Designing a nanobody against a beta-ketoacyl synthase domain-containing protein

The target is a beta-ketoacyl synthase N-terminal domain-containing protein from Pseudomonadota, or possibly one domain of it. The site spans several strands and neighbouring loops.

Target sequence: MAGNLAATLASLPLKPGYYVATDTACSAASHATTVLLRREGIGGARDYCHFERIEQTGPQSYRVTQSCAELQGGLPAQTSVVTWTIPGATRFQTRSADGWEHRARHCEQSQMPADWQANDIGDVTG

Starting nanobody: DVQLQASGGGSVQAGGSLRLSCVASQNVFAGLLTGWYRQVPGSQRERVALIEDGSTSYAGSVEGRFTISRDNAKNSIYLQMNNLKPEDSAVYYCRAGSLRSYWGQGTQVTVSS

Predicted structure:
């Protein structure tokens, strides 16, 4: 849905689940290349970012305010603004304020390495 | 506040070697996914080498030539770069973390033919 400049979304238009860096096969995923996308945020290797505000800035572009913290953390949460480009429901690119870009696409859990297939992610995909 | 300081860059002839170092102000490398990235002007930063608990991984273009290592007692990671090629010329950045990440300032590597 094309949004006005004031449009705020409840979630990104992405299928929840595992996303693996586009340069890596789903079956070769590792903690370095994989994130778990939820409706309310995104999980990395040992950290999590909650989506505090999602604003649509163009047909496929979004400005997302994220609050990130380590899961085992002793450091305070850090808020940042990240640009998301979402050309379809199963692929995204992010650009951080410092210019770091990351591209990923959805991997079905059955395509992931075996130990990833054992994880219960029904709370994400359901 | 976590600070990463990268060093060891320089100019070398093709076929030469360099060793990059990255020192953290806190003990972050033992607990976080860490590694080296590089960037040429006009391109995105690309993954070069990563290290985490018990394993390493490399971009295909550097495998067999580059070796990442970690010294937790010195809060440091290293990148040994052998058989350097002109296409390895870039600013090299160290990184700790995943979604919440810390970057070094970068160190220039220039390889002349």
């Amino acid at each position: 849905m094309a949004g006005n400049l004031a449009a705020t979304l409840a979630s990104l238009p992405l299928k929840p689940g595992y996303y693996v860096a586009t340069d890596t096969a789903c079956s070769a995923a590792s903690h370095a290349t994989t994130v778990l996308l939820r409706r309310e945020g995104i999980g990395g290797a040992r950290d999590y970012c909650h989506f505090e505000r999602i604003e649509q800035t163009g047909p496929q572009s979004y400005r997302v305010t994220q609050s990130c913290a380590e899961l085992q953390g002793g450091l305070p949460a850090q808020t940042s603004v990240v640009t998301w480009t979402i050309p379809g429901a199963t692929r995204f690119q992010t650009r951080s304020a410092d210019g770091w870009e990351h591209r990923a696409r959805h991997c079905e859990q059955s395509q992931m390495p075996a130990d990833w297939q054992a994880n219960d992610i029904g709370d994400v995909t359901g | 506040d976590v600070q990463l300081q990268a060093s060891g860059g320089g100019s070398v002839q093709a076929g030469g070697s360099l060793r990059l170092s990255c020192v953290a102000s806190q003990n972050v490398f033992a607990g976080l996914l860490t590694g080296w990235y590089r960037q040429v002007p006009g391109s995105q930063r690309e993954r070069v080498a990563l290290i985490e608990d018990g394993s390493t991984s490399y971009a295909g273009s550097v495998e067999g030539r580059f070796t990442i290592s970690r010294d937790n007692a010195k809060n440091s990671i290293y990148l040994q770069m052998n058989n350097l090629k002109p296409e390895d010329s870039a600013v090299y950045y160290c990184r700790a973390g995943s979604l919440r990440s810390y970057w070094g300032q970068g160190t220039q590597v220039t390889v002349s033919s």

Numbering runs sequentially along each chain, without an antibody scheme. All structures and binding effects here are computed predictions, not measurements. Each step makes substitutions in the reference, the best nanobody so far.

Is the p.Arg95Leu variant predicted to bind less well than the starting reference? Yes, less well. Arg95, in the binder's CDR3 loop, rests against target Trp100, and with leucine no reliable pose emerges. A long, positive side chain may suit that aromatic ring better.

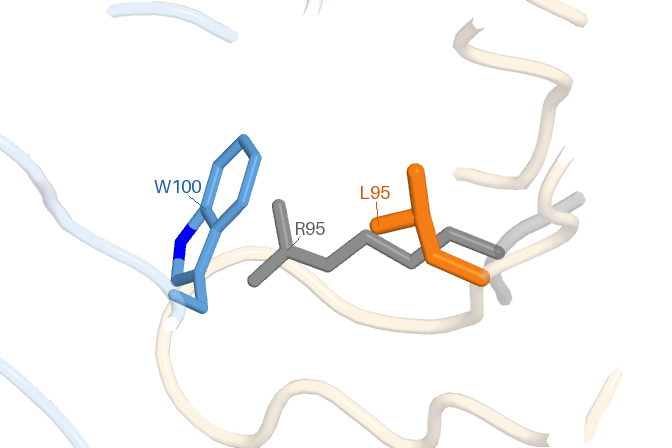
The p.Arg95Leu substitution near target Trp100, with the old side chain gray, the new one orange and target residues blue. The close-ups each come from a single predicted structure, whose polar contacts are dashed; a bond that most other predictions lack is treated as absent in the text.

True or false: p.Leu50Ser and p.Glu52Pro in CDR2, with p.Ser98Ile and p.Leu99Val in CDR3, strengthen binding? False; predicted binding weakens. The CDR2 pair only grazed the target, whereas Ser98 hydrogen-bonded to the backbone of target Ala45 and Leu99 lay along its Ile42 to Gly44. The variant's placement is uncertain, and no single cause can be separated.

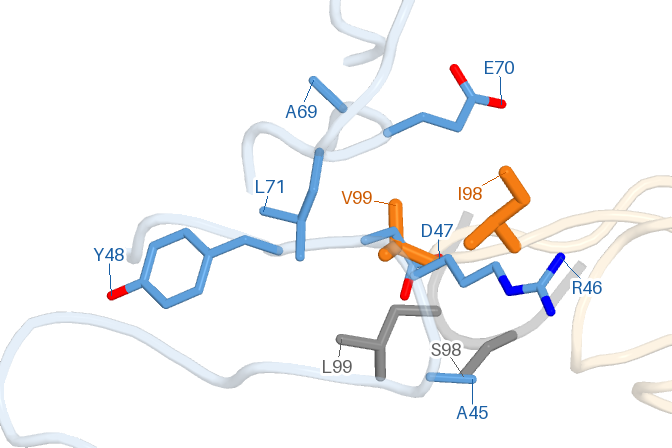
Overlay of p.Leu99Val and p.Ser98Ile near target Ala45, Arg46 and Asp47.

Could p.Ser98Gln boost affinity? Yes, predicted binding improves greatly. Serine reached only the backbone of target Ala45, while glutamine also hydrogen-bonds to that of His31 and Thr34. Its longer reach and amide tip probably let it bridge these segments. This variant becomes the reference.

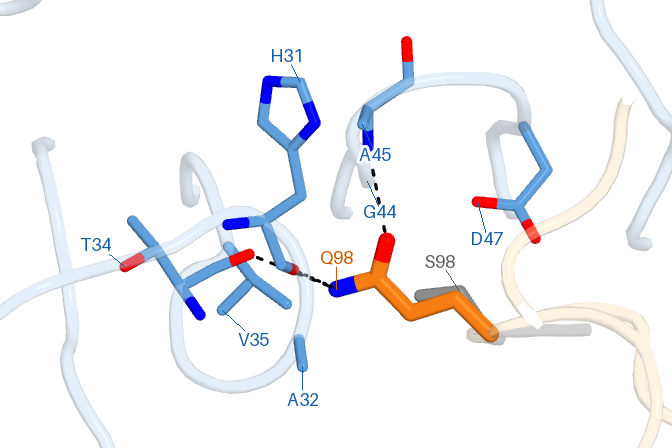
The p.Ser98Gln substitution near target His31, Thr34 and Ala45.

Does a variant with p.Gly31Glu, p.Asp53Ser, p.Arg100Lys and p.Tyr102Leu retain, exceed or fall short of the reference's binding? It is predicted to fall short. Salt bridges from binder Asp53 and Glu52 to target Arg46 disappear, and lysine lacks arginine's hydrogen bonds to the backbone of target Cys68 and Pro76. Any of these losses might contribute.

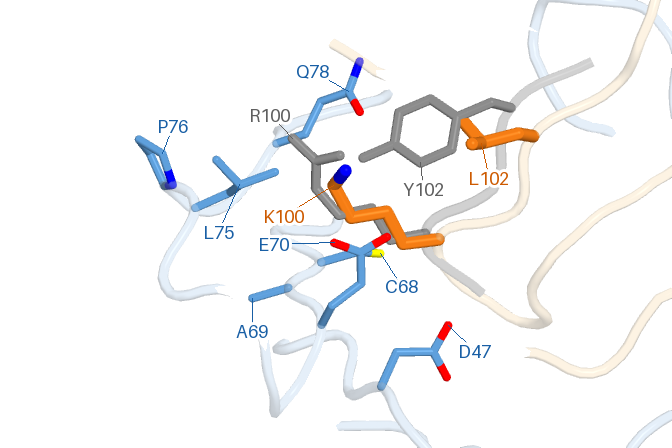
The p.Arg100Lys and p.Tyr102Leu substitutions near target Cys68, Glu70 and Pro76.

Is it true that a variant with p.Gly31Leu, p.Leu50Val, p.Glu52Ala and p.Arg100Phe binds about as well as the reference? No, it is predicted to bind far better. In CDR1, Leu31 trades a backbone hydrogen bond for packing against target Glu70, Gly74 and Leu75, and binder Val28 and Leu32 now reach Leu75 too. Val50 and Ala52 sit against target Ala32 and His31, respectively. Phe100 gives up arginine's hydrogen bonds and covers target Asp47, Cys68 to Glu70, and Gln78. Broader nonpolar contact plausibly outweighs the lost polar bonds, and all four substitutions enter the reference.

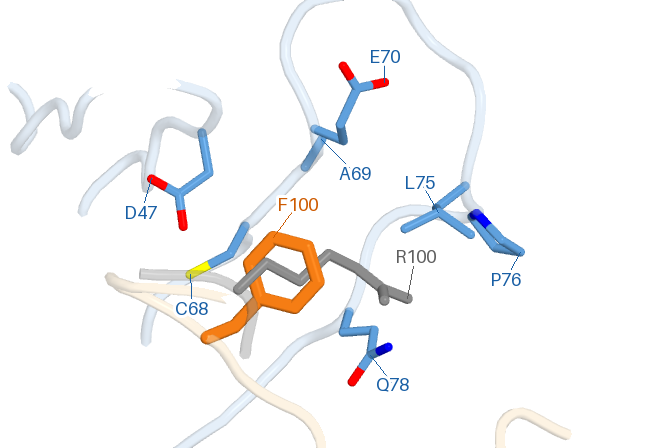
The p.Arg100Phe substitution near target Asp47, Cys68, Glu70 and Gln78.

How do p.Leu31Val, p.Gln98Glu, p.Leu99Val and p.Tyr102Trp affect affinity? Predicted affinity drops sharply. The binder shifts to another pose, where Glu98 pairs with target Arg38 and Val99 meets target Trp116. Glutamate cannot donate glutamine's hydrogen bonds, which may help explain the move.

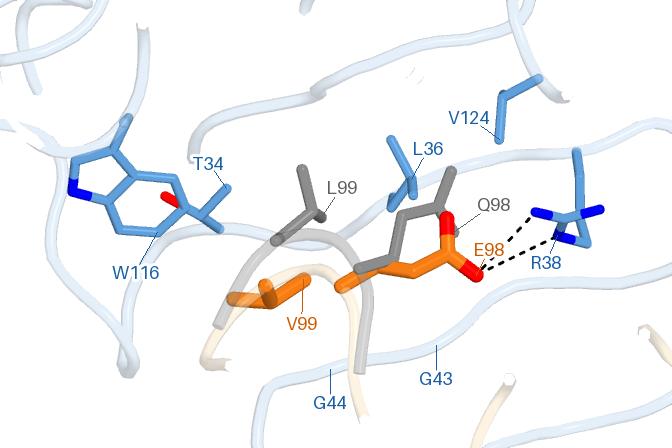
Overlay of p.Leu99Val and p.Gln98Glu near target Leu36, Arg38 and Trp116.

Does the p.Leu99Thr variant bind less well than the reference? No, about as well in the model. Threonine covers less surface but still touches target Ile42 and Gly43, keeps the backbone bond to Asp47 and adds a side-chain bond to it. That may offset the lost packing. The reference keeps leucine.

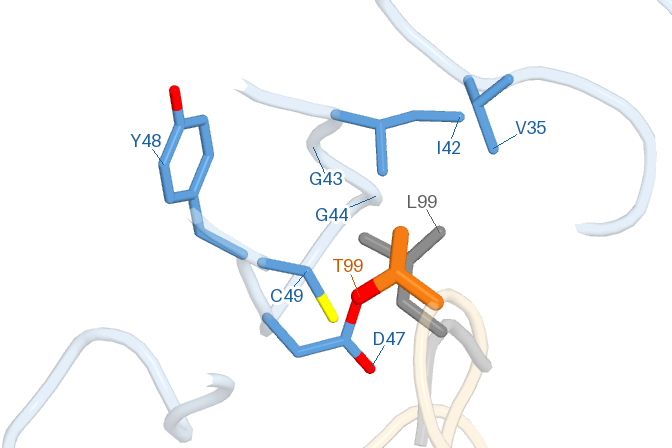
The p.Leu99Thr substitution near target Ile42, Gly43 and Asp47.

True or false: p.Asp53Gly strengthens binding? False; predicted binding is essentially unchanged. Glycine removes this CDR2 residue's salt bridge to target Arg46, so that bridge appears dispensable, perhaps because water competes for both charges. The reference keeps Asp53.

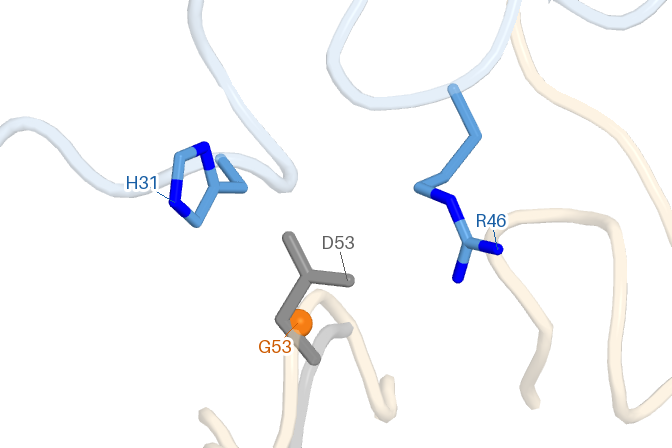
The p.Asp53Gly substitution near target His31 and Arg46.

Could p.Arg95Glu boost affinity? No, predicted binding falls steeply. Arginine lay against target Trp100, and the glutamate variant finds no dependable pose. Since neutral leucine also fared poorly, losing arginine itself probably matters, beyond any penalty for negative charge.

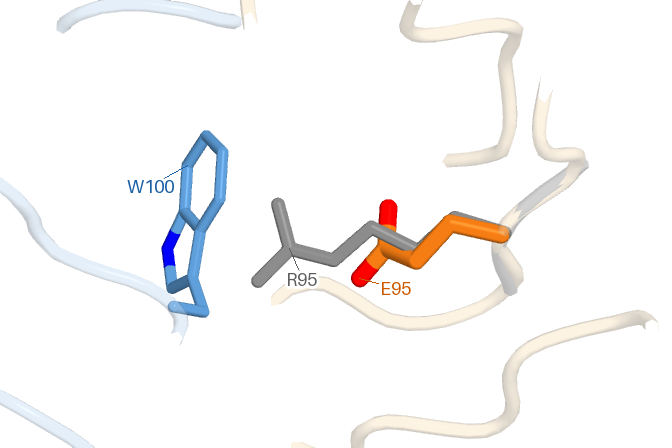
Overlay of p.Arg95Glu near target Trp100.

Does p.Leu31Gly retain, exceed or fall short of the reference's binding? It falls short in the prediction. Leucine nestled against target Glu70, Gly74 and Leu75, while glycine merely brushes Arg46 and Glu70. This reversal suggests Leu31 supplied part of the earlier joint gain.

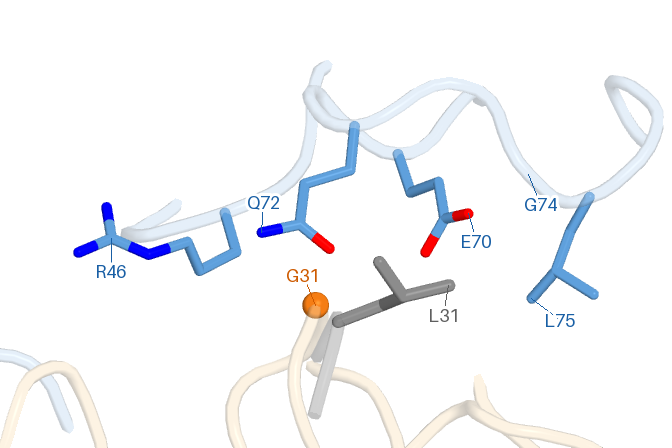
The p.Leu31Gly substitution near target Glu70, Gly74 and Leu75.

Is it true that p.Leu31Phe and the reference bind about equally? No, the variant is predicted to bind worse. Phenylalanine still meets target Glu70 and Leu75 and gains a backbone bond to Arg46, but loses Gly74. Shape, rather than bulk alone, seems to count.

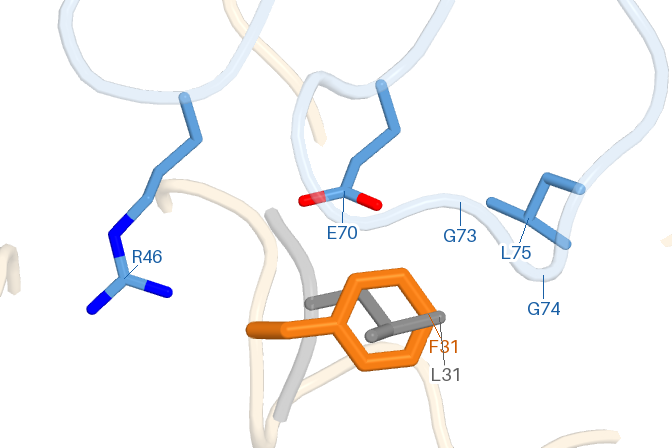
The p.Leu31Phe substitution near target Arg46, Glu70 and Leu75.

What do p.Leu33Ala, p.Asp53Gly, p.Leu99Phe and p.Phe100Ala do to affinity? Predicted affinity decreases. Phe99 packs widely, but Ala33 leaves target His31, Ala100 loses target Glu70 and Gln78, and binder Gln98 loses its bond to target Thr34. Since p.Asp53Gly was neutral alone, the others are likelier causes.

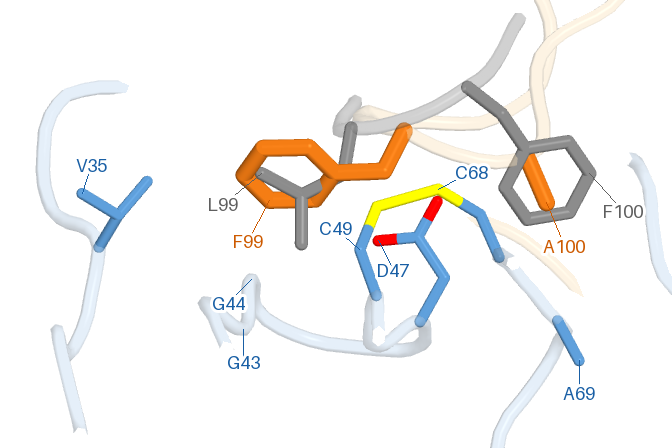
The p.Leu99Phe and p.Phe100Ala substitutions near target Val35, Cys49 and Cys68.

Does the p.Gly97Gln variant bind less well than the reference? Yes, far less well in the model. Gly97 in CDR3 had no lasting target contact, yet with glutamine the binder repositions, bonding to target Arg38 and Asp120. Glycine may allow a loop shape or tight fit that a side chain prevents.

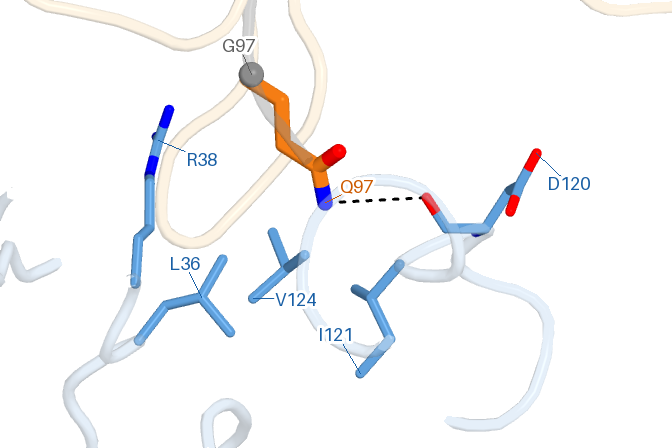
Overlay of p.Gly97Gln near target Arg38 and Asp120.

True or false: p.Gln98Ser strengthens binding? False; predicted binding gets much weaker. Serine hydrogen-bonds to target Asp47 but forfeits glutamine's links to the backbone of His31, Thr34 and Ala45, again suggesting that reach matters.

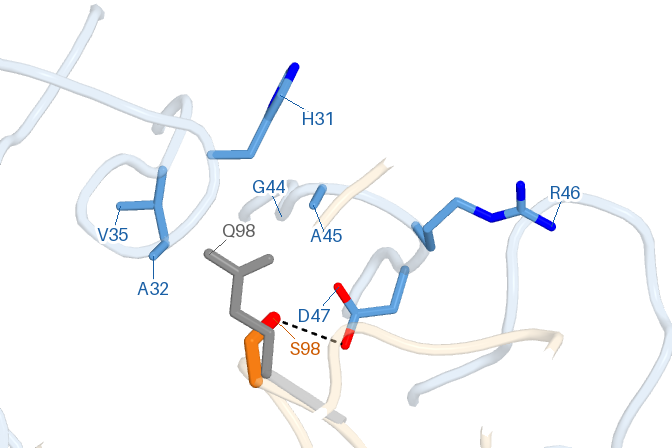
The p.Gln98Ser substitution near target His31, Ala45 and Asp47.

Could p.Leu32Phe, p.Asp53Pro, p.Ser57Asp and p.Leu99Tyr boost affinity? No, they are predicted to reduce it greatly. Phe32 keeps leucine's partners and Tyr99 reaches target Trp100 and His102. However, Tyr99 leaves target Gly43 and Gly44, binder Val28 and Leu31 lose packing, and Pro53 cannot pair with target Arg46. The new contacts apparently do not compensate.

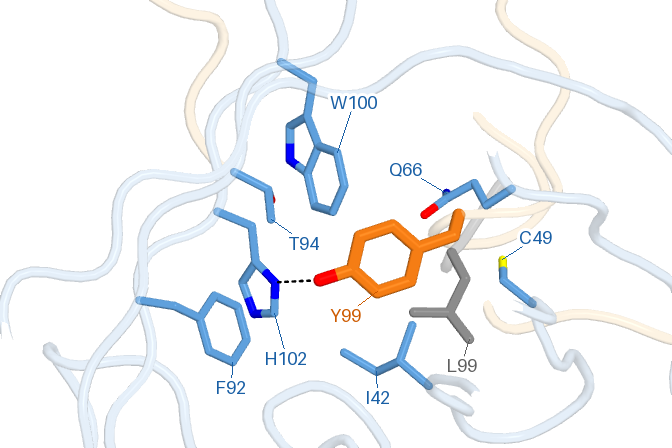
The p.Leu99Tyr substitution near target Ile42, Trp100 and His102.

Does a variant with p.Ser57His, p.Arg95Asp, p.Gln98Leu and p.Phe100Arg retain, exceed or fall short of the reference's binding? It is predicted to fall far short. No trustworthy pose remains. Losing Arg95's contact with target Trp100 and Gln98's hydrogen bonds could each contribute, as both positions were sensitive alone.

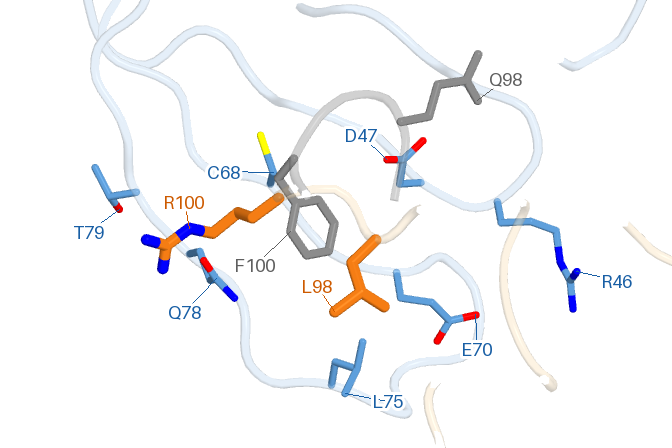
Overlay of p.Gln98Leu and p.Phe100Arg near target Asp47, Cys68 and Glu70.

Is it true that a variant with p.Val28Trp, p.Leu32His, p.Ala52Asn and p.Phe100Asp binds about as well as the reference? No, it is predicted to bind far worse. In a changed pose, Trp28 and His32 are off target Leu75, and Asp100 bonds to target His31 and Trp116. Aspartate may be unwelcome in phenylalanine's former place beside the target's acidic Asp47 and Glu70.

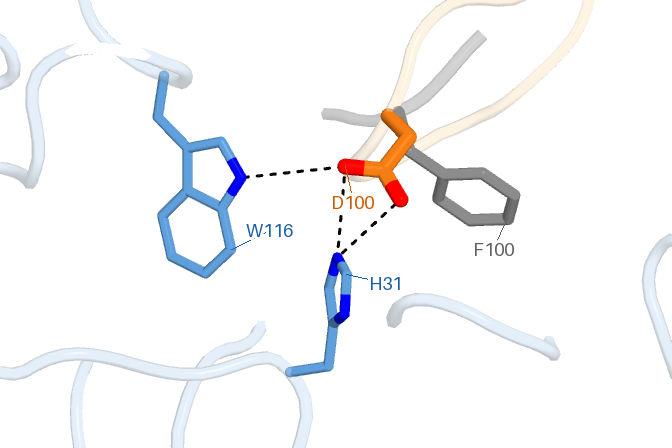
Overlay of p.Phe100Asp near target His31 and Trp116.

How do p.Ala30Gln, p.Leu32Tyr, p.Gln98Leu and p.Tyr102Leu affect affinity? Predicted affinity decreases greatly. The model cannot place this binder with confidence. Leucine can replace neither Gln98's side-chain hydrogen bonds nor Tyr102's bond to target Gln78, though the CDR1 substitutions may share the cost.

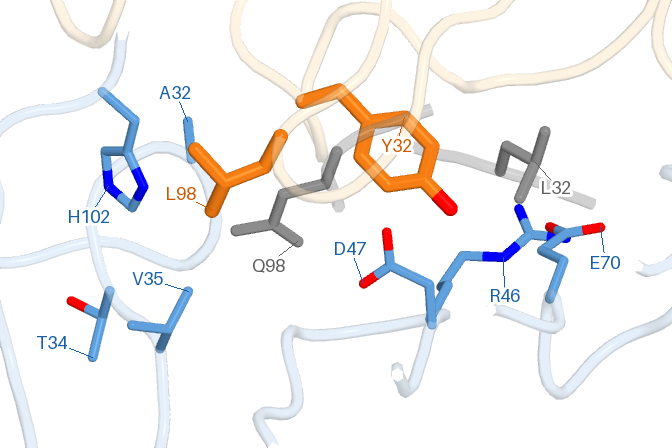
The p.Gln98Leu and p.Leu32Tyr substitutions near target Thr34, Arg46 and Glu70.

Does a variant with p.Ala30Phe, p.Val50Ala, p.Leu99Ile and p.Tyr102Trp bind less well than the reference? Yes, it is predicted to. Ile99 keeps most of leucine's contacts, but Phe30 loses the backbone bond to target Arg46, Ala50 only skims target Ala32, and Trp102 touches target Gln78 without hydrogen-bonding. Small losses may add up.

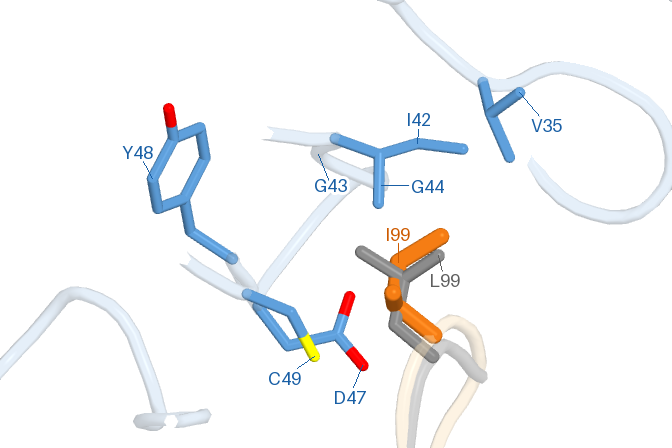
The p.Leu99Ile substitution near target Val35, Ile42 and Asp47.

The best design carries p.Gly31Leu, p.Leu50Val, p.Glu52Ala, p.Ser98Gln and p.Arg100Phe. Its interface is confidently modelled, and it is predicted to bind far better than the starting nanobody.

Final sequence: DVQLQASGGGSVQAGGSLRLSCVASQNVFALLLTGWYRQVPGSQRERVAVIADGSTSYAGSVEGRFTISRDNAKNSIYLQMNNLKPEDSAVYYCRAGQLFSYWGQGTQVTVSS

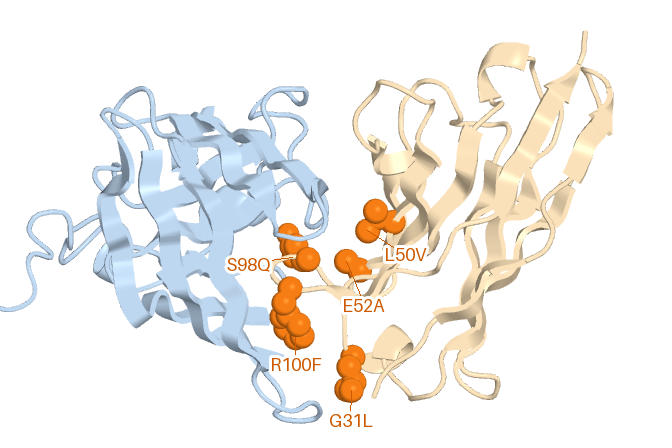
The final complex, with the target pale blue, the binder pale orange and side chains that differ from the start as orange spheres.

The predictions favor a CDR3 with Arg95 against target Trp100, glycine at 97, and Gln98 reaching the backbone of target His31, Thr34 and Ala45. Binder position 99 accepts leucine or threonine beside target Ile42 and Asp47. In CDR1 they favor Leu31, flanked by Val28 and Leu32, against the target's Leu75 patch. Phe100, Val50 and Ala52 belong to the favored combination, though none was tested alone, and the Asp53 salt bridge appears optional.

The predictions discourage replacing the binder's Arg95 or Gly97, shortening Gln98, or putting glycine or phenylalanine at 31. Acidic residues at 98 or 100 and leucine at 98 also look unfavorable, although that evidence comes only from combined substitutions.